# Side-chain substitutions in a minibinder against a Pseudomonas glycoside hydrolase

The target is a glycoside hydrolase family 55 protein from Pseudomonas, possibly a single domain of it.

Target sequence: MIFNVKDFGAVGDGVTDDTAAMQACIDAAAAAGGGTVFVPTGTFIVSAGEEPSDGCLMLKSNVYMEGAGAGKTTVKVADGTDTKITGVIRSAYGEETHDFGLSNLTIDGNRDNTTGKIDGWFNGYIPGKDGHDSNVTLSGVEIKDCSGYGFDPH

Starting binder, 90 residues: MEKEKIFLKLSYEDGENRFFLRAGFTEDGDLVFHVNYKSPNISATFVLENKVEKDPKEVYKVDASSISGYFKDAEEILEKSGIRPEDFKF

All structures and binding outcomes here are predictions from modelled interfaces, not measurements.

## Round 1: Ile42Asn + Leu48Ile

Ile42Asn + Leu48Ile gives a far worse predicted binder than the starting design, which serves as the first template. Both positions lie on binder strand 4, whose backbone pairs with a target strand. Ile42 rests against target Val136 and Pro153, and Leu48 against target Ile143 and Gly150.

The variant cannot be placed reliably on the target, so its contacts are unknown. A polar amide plausibly suits the nonpolar patch poorly, but this round cannot separate the two substitutions. The template is unchanged.

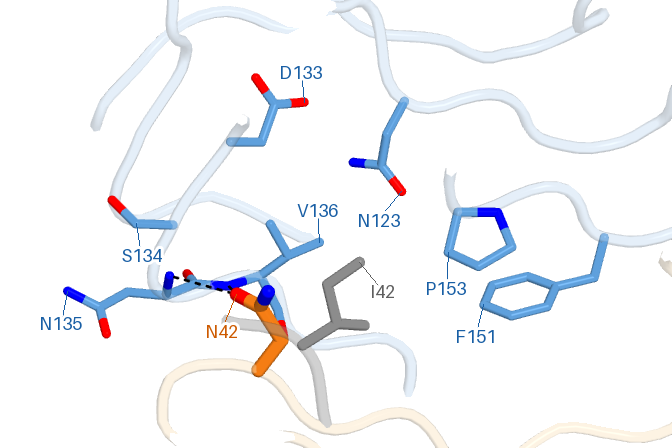
Ile42Asn, with the old side chain in gray, the new in orange, and target residues including Val136, Phe151 and Pro153 in blue. Dashes in these pictures mark polar contacts in a single prediction; the text follows the consensus of the predictions, so the two can differ.

## Round 2: Phe46Trp

The predicted effect of Phe46Trp on binding is strongly negative. In the template, Phe46 extends from strand 4 onto target Val141 and Phe151, whereas the tryptophan variant has no dependable bound structure. Both side chains are aromatic, which suggests that the larger indole is the wrong shape for this space. Phe46 stays.

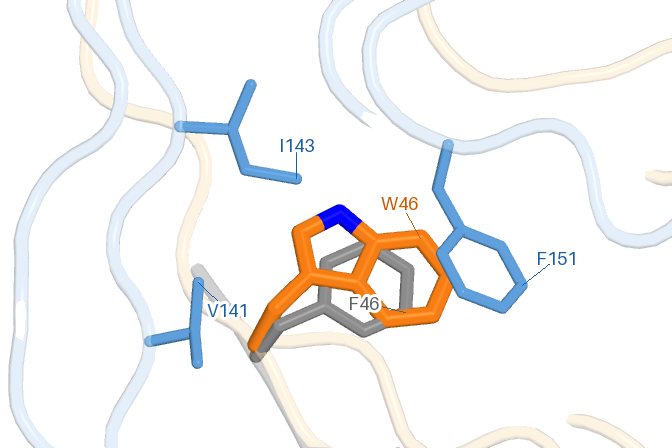
Phe46Trp beside target Val141, Ile143 and Phe151.

## Round 3: Leu48Ile + Glu49Arg

With Leu48Ile + Glu49Arg, the modelled complex seems far more tightly bound. On strand 4, Glu49 holds a negative charge close to target Glu142. Arg49 turns that repulsion into a salt bridge, lies against target Lys144, and keeps the backbone hydrogen bonds to target Ile143 and Asp145. Ile48 only grazes the surface that leucine covers.

The charge reversal is the likelier source of the gain, although it is not tested alone. Because Ile48 is tolerated here, suspicion for round 1 falls on Asn42. Both substitutions enter the template.

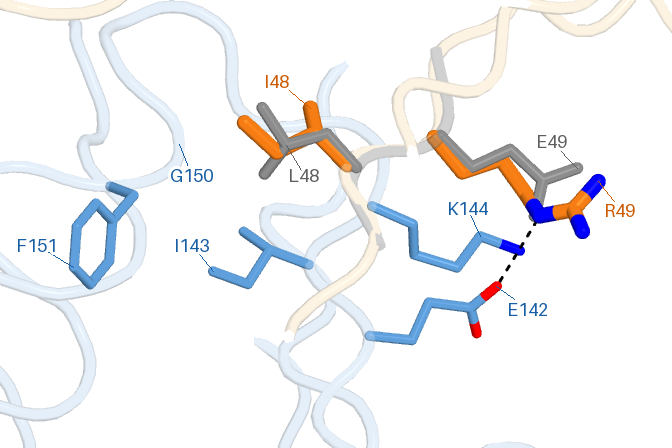
Leu48Ile + Glu49Arg with target Glu142, Ile143, Lys144, Gly150 and Phe151.

## Round 4: Phe46Asp + Ile67Asn

Carrying Phe46Asp + Ile67Asn, the binder is predicted to engage the target much less readily. Asp46 makes a backbone hydrogen bond to target Val141 but lacks the ring's packing. In a binder loop, Asn67 brushes target Asp152 and His154, where Ile67 has no stable contact.

The binder shifts, losing the backbone pairing of Val47 and the salt bridge of Arg49. A carboxylate on a hydrophobic surface is a likely cause, though Asn67 may contribute. Neither substitution is kept.

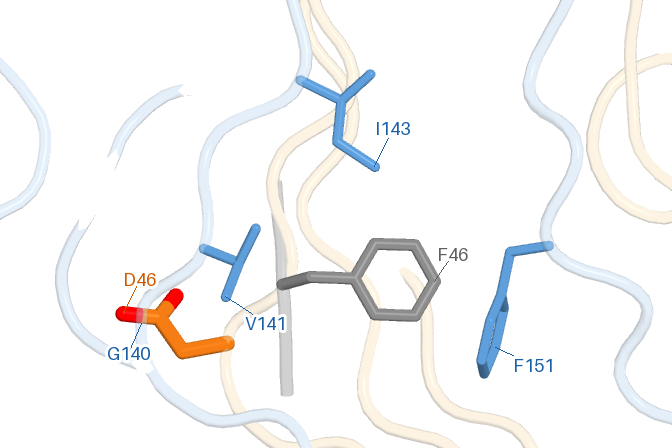
Phe46Asp among target Gly140, Val141, Ile143 and Phe151.

## Round 5: Asn50Gln + Val62Gly

Asn50Gln + Val62Gly in the binder is expected to leave affinity about the same. Asn50, on strand 4, scarcely reaches target Arg111, Asp145 and Cys146. The longer glutamine hydrogen-bonds to that arginine and the cysteine backbone, and rests on the aspartate. Position 62, in binder helix 1, makes no lasting contact in either form.

Binder Arg49 meanwhile loses its packing against target Lys144. That loss, or the cost of glycine in a helix, may offset the new bonds. The template stands.

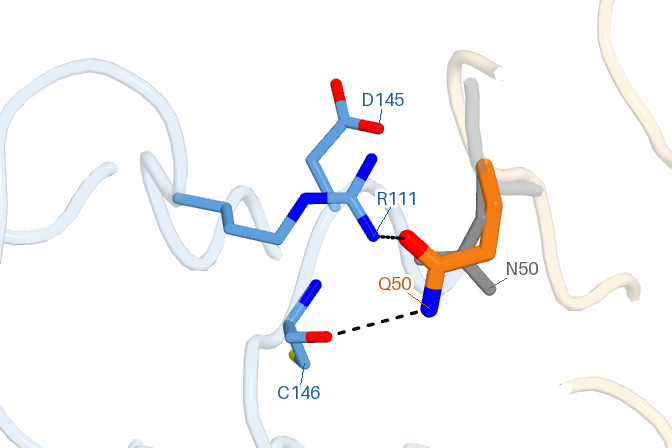
Asn50Gln near target Arg111, Asp145 and Cys146.

## Round 6: Thr45Ser + Val47Leu

Thr45Ser + Val47Leu brings essentially no change in predicted binding. Both strand 4 positions retain their backbone hydrogen bonds, 45 with target Leu138 and Gly140, and 47 with target Val141 and Ile143. Leu47 adds contact with target Glu142, while binder Tyr37 loses contact with target Pro153. These positions seem to work mainly through the backbone, which conservative replacements preserve. Neither is adopted.

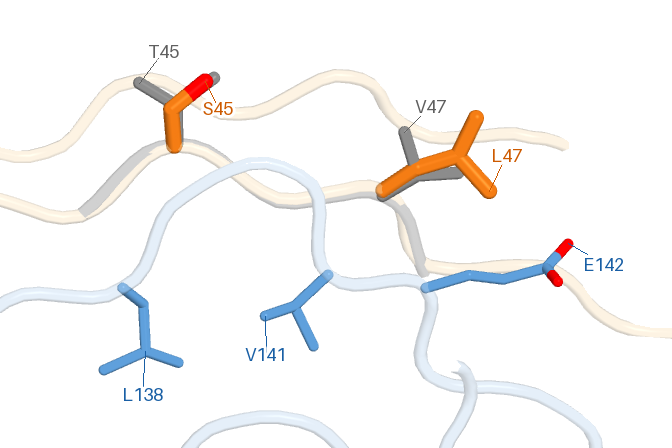
Thr45Ser + Val47Leu alongside target Leu138, Val141 and Glu142.

## Round 7: Asp63Ile

The computed effect of Asp63Ile on binding is strongly positive. Asp63, in helix 1, lightly touches target Tyr149, and Ile63 has no persistent target contact at all. The gains appear elsewhere: binder Asn41 meets target Ser134, binder Phe46 reaches target Ile143, and binder Ser66 forms a backbone hydrogen bond with target Gly150.

Replacing a charge with a hydrophobic group may settle the helix and the following loop, but the residue's own contacts do not explain the result. Ile63 joins the template.

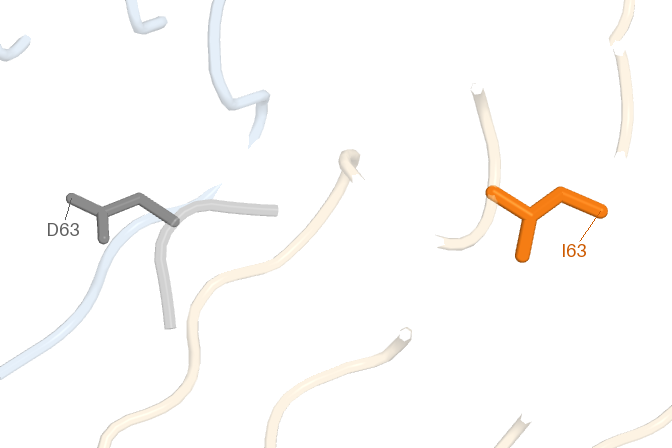
Asp63Ile, with the old binder laid onto the new pose and no target residue near enough to draw.

## Round 8: Val47Leu + Asn50Asp

With Val47Leu + Asn50Asp, the modelled complex seems about as tightly bound. Leu47 again keeps its backbone pairing and leans on target Glu142. Asp50 replaces asparagine's faint contacts with a salt bridge to target Arg111, but also sits near target Asp145, so attraction and repulsion may cancel. Binder Ser66 loses its backbone bonds and Phe46 its contact with target Ile143, without evident net cost. The template is retained.

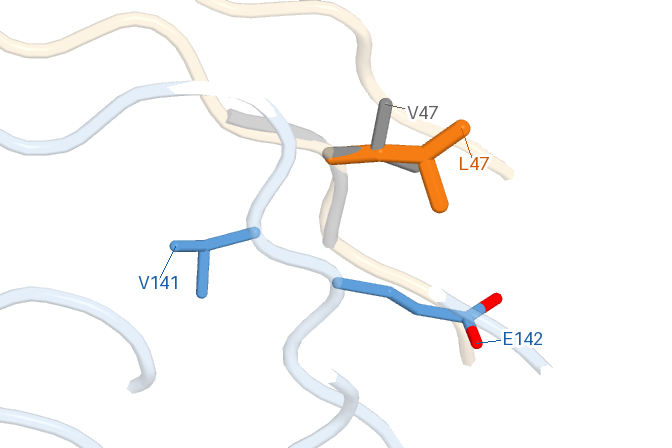
Val47Leu next to target Val141 and Glu142.

## Round 9: Tyr37Met + Ala44Phe

Bearing Tyr37Met + Ala44Phe, the design is predicted to bind far less readily. Tyr37, on strand 3, covers target Phe151 and Pro153, and methionine retains only Phe151. On strand 4, Ala44 fits against target Leu138 and Phe151, while phenylalanine also spreads over target Val136, Thr137 and Pro153.

The binder moves, and its Ile42 loses hold of target Val136 and Pro153. The new ring may be displacing a neighbor, although the loss of tyrosine could matter as much. Both substitutions are dropped.

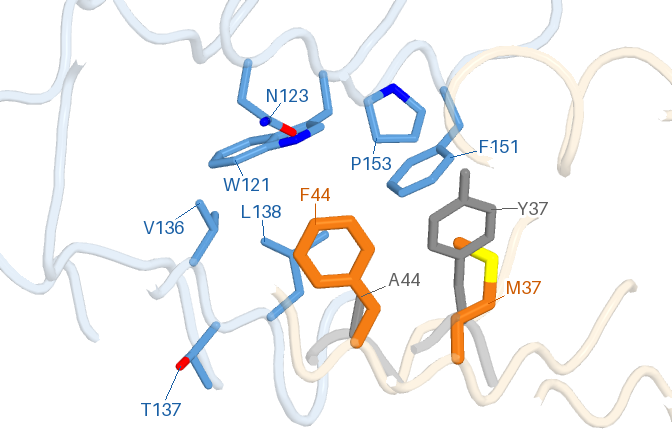
Tyr37Met + Ala44Phe with target residues including Val136, Leu138, Phe151 and Pro153.

## Round 10: Asn41His + Ile67Trp

Asn41His + Ile67Trp is expected to lower affinity for the target. Both positions are in binder loops. His41 keeps the backbone bonds to target Asn135 and Val136 but trades contact with target Ser134 for His132. Trp67 lies on target Phe151, as Ile67 does in the current template.

Binder Ala44 and Phe46 lose contact with target Leu138 and Ile143, respectively. The altered loops may disturb the seating of strand 4, but neither can be singled out. The template stays.

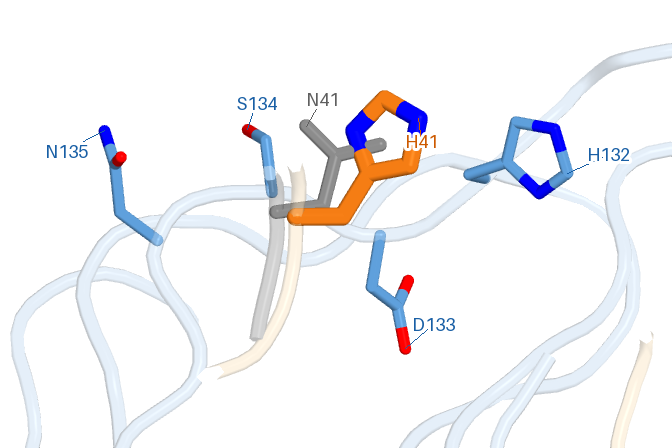
Asn41His beside target His132, Asp133, Ser134 and Asn135.

## Round 11: Ile48Met + Tyr70Ile

Ile48Met + Tyr70Ile makes no appreciable difference to predicted binding. Like isoleucine, Met48 only skims the target around Ile143 and Phe151. In the binder loop, Tyr70 contacts target His132, Pro153 and His154, whereas Ile70 settles on target Phe151 and Pro153. This nonpolar contact may compensate for those lost by binder Ser66 and Ile67. Neither substitution is carried forward.

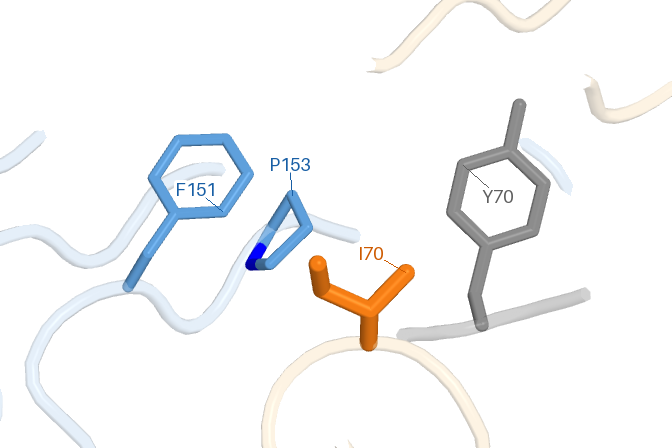
Tyr70Ile with target Phe151 and Pro153, the old binder laid onto the new pose.

## Round 12: Tyr37Trp + Ile48Arg

The predicted effect of Tyr37Trp + Ile48Arg is strongly negative. Trp37 gives up tyrosine's packing on target Phe151 and Pro153 and finds no stable replacement. Arg48 goes beyond isoleucine's light contacts, hydrogen-bonding to the backbone of target Cys146 and Gly148 and resting on Gly150. These bonds apparently cannot repay the lost aromatic packing, the cost of a charge near nonpolar residues, or both. The template is unchanged.

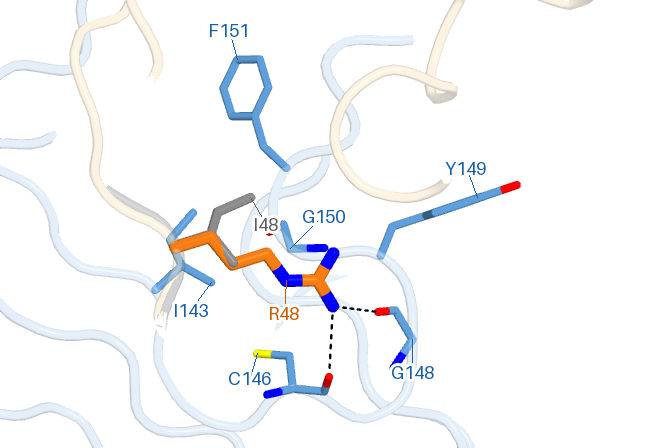
Ile48Arg among target residues including Ile143, Cys146, Gly148 and Gly150.

## Round 13: Asn41Asp + Ile67Pro

With Asn41Asp + Ile67Pro, the modelled complex seems more loosely bound. Asp41 preserves asparagine's contacts and adds packing and a hydrogen bond with target His132. Pro67 retains little of isoleucine's contact with target Phe151, and binder Ser66 loses its backbone bond to the same residue. Proline's restricted backbone may distort this loop, though an effect of the new charge cannot be excluded. Neither is kept.

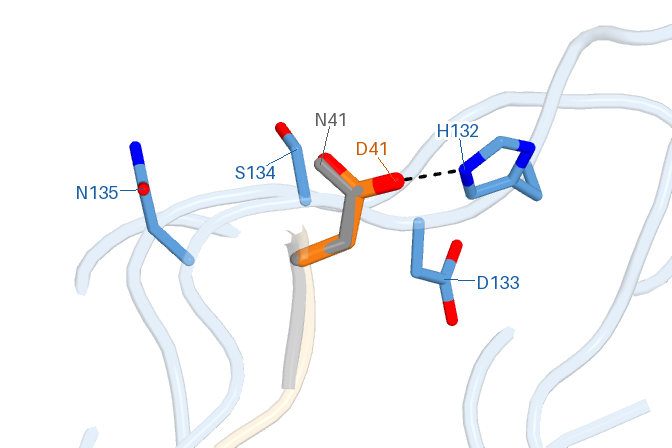
Asn41Asp near target His132, Asp133, Ser134 and Asn135.

## Round 14: Phe46Gln + Ile48Trp

Given Phe46Gln + Ile48Trp, the binder is predicted to engage the target less readily. Gln46 still meets target Val141 and Phe151 but no longer Ile143. Despite its bulk, Trp48 makes only glancing contact, much as isoleucine does. Binder Tyr37 and Ala44 also lose some packing, while Asn50 gains hydrogen bonds. A polar amide is probably a poor substitute for the phenyl ring, although Trp48 may share responsibility. The template stands.

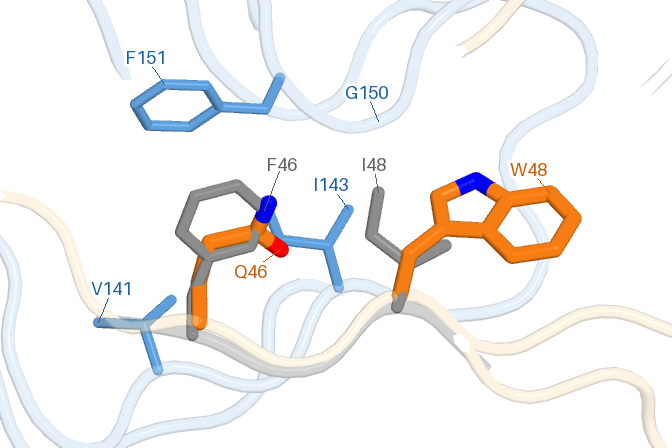
Phe46Gln + Ile48Trp with target Val141, Ile143, Gly150 and Phe151.

## Round 15: Tyr37Phe + Arg49Tyr

Tyr37Phe + Arg49Tyr is expected to lower affinity sharply. Phe37 keeps contact with target Phe151 but not Pro153. Tyr49 maintains the backbone pairing and lies against target Glu142 and Lys144, but cannot form arginine's salt bridge. Losing the charge pair is a plausible cause, consistent with round 3, though removing the hydroxyl at position 37 may also count. Both are set aside.

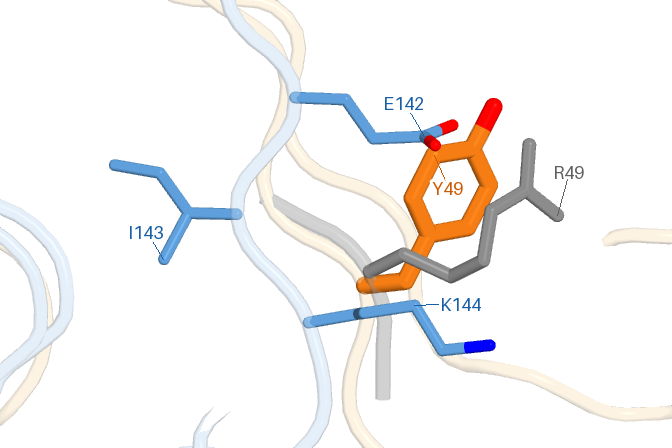
Arg49Tyr beside target Glu142, Ile143 and Lys144.

## Round 16: Tyr37Trp + Lys51Asn

Tyr37Trp + Lys51Asn yields a far worse predicted binder. This time Trp37 does cover target Phe151 and Pro153, as tyrosine does. In the loop after strand 4, Lys51 grazes target Asp145, and Asn51 grazes both that residue and target Arg111.

Such modest differences do not explain so large a decline. A poorly fitting indole and the removal of a positive charge near target Asp145 are both possible reasons. The template is retained.

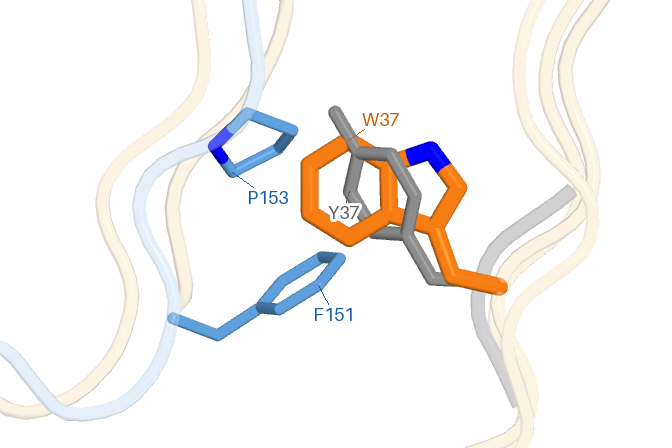
Tyr37Trp with target Phe151 and Pro153.

## Round 17: Val47Arg

The computed effect of Val47Arg on binding is negative. Arg47 keeps valine's backbone bonds and adds packing and a salt bridge with target Glu142. Binder Ser66 loses its backbone bonds and Phe46 some packing, but the same losses accompany the neutral result of round 8.

The contacts therefore leave the outcome unexplained. Since binder Arg49 already pairs with target Glu142, another arginine nearby may add more repulsion than attraction. Val47 stays.

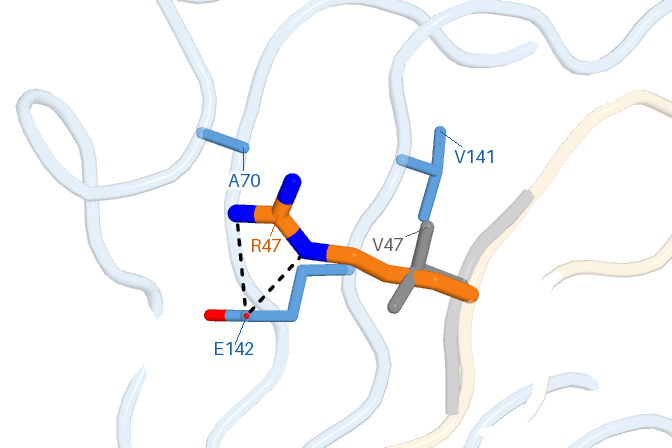
Val47Arg near target Ala70, Val141 and Glu142.

## The best design and what the target favors

The best design is the template from round 7. It carries Leu48Ile + Glu49Arg + Asp63Ile, has a confidently modelled interface, and is predicted to bind far better than the start.

Final sequence: MEKEKIFLKLSYEDGENRFFLRAGFTEDGDLVFHVNYKSPNISATFVIRNKVEKDPKEVYKVIASSISGYFKDAEEILEKSGIRPEDFKF

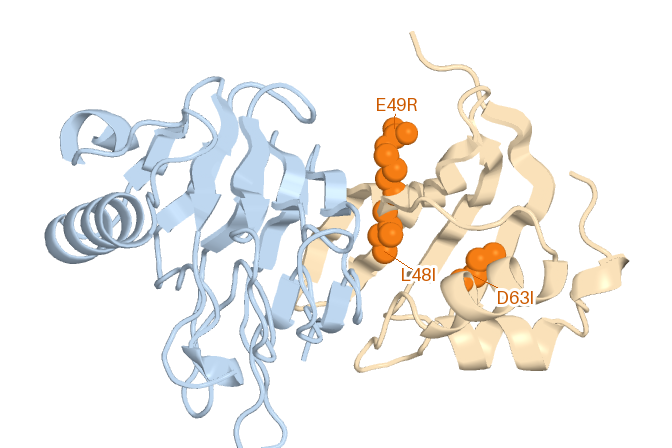
The whole final complex, with the target pale blue, the binder pale orange, and side chains that differ from the start as orange spheres.

The predictions favor a binder whose residues 41 to 49 pair, backbone to backbone, along target Asn135 to Asp145, while its loop from Ser66 to Tyr70 lies along target Tyr149 to His154. Fitted side chains cover the nonpolar surface around target Phe151: tyrosine at 37, isoleucine at 42, a small alanine at 44, phenylalanine at 46 and isoleucine at 67. Of these, only position 46 is varied alone, so the other preferences are less certain.

They also favor arginine at binder position 49, opposite target Glu142, and isoleucine over aspartate at 63, away from direct contact. Binder positions 45, 47 and 50 accept conservative changes, 48 accepts medium-sized nonpolar residues, and 70 accepts isoleucine.

In the binder, the predictions argue against a larger ring at 46, polar groups at 42 or 46, bulk at 44, replacement of Tyr37, proline or tryptophan at 67, an acid at 49, and an additional arginine at 47. A new hydrogen bond or salt bridge does not by itself ensure better predicted binding.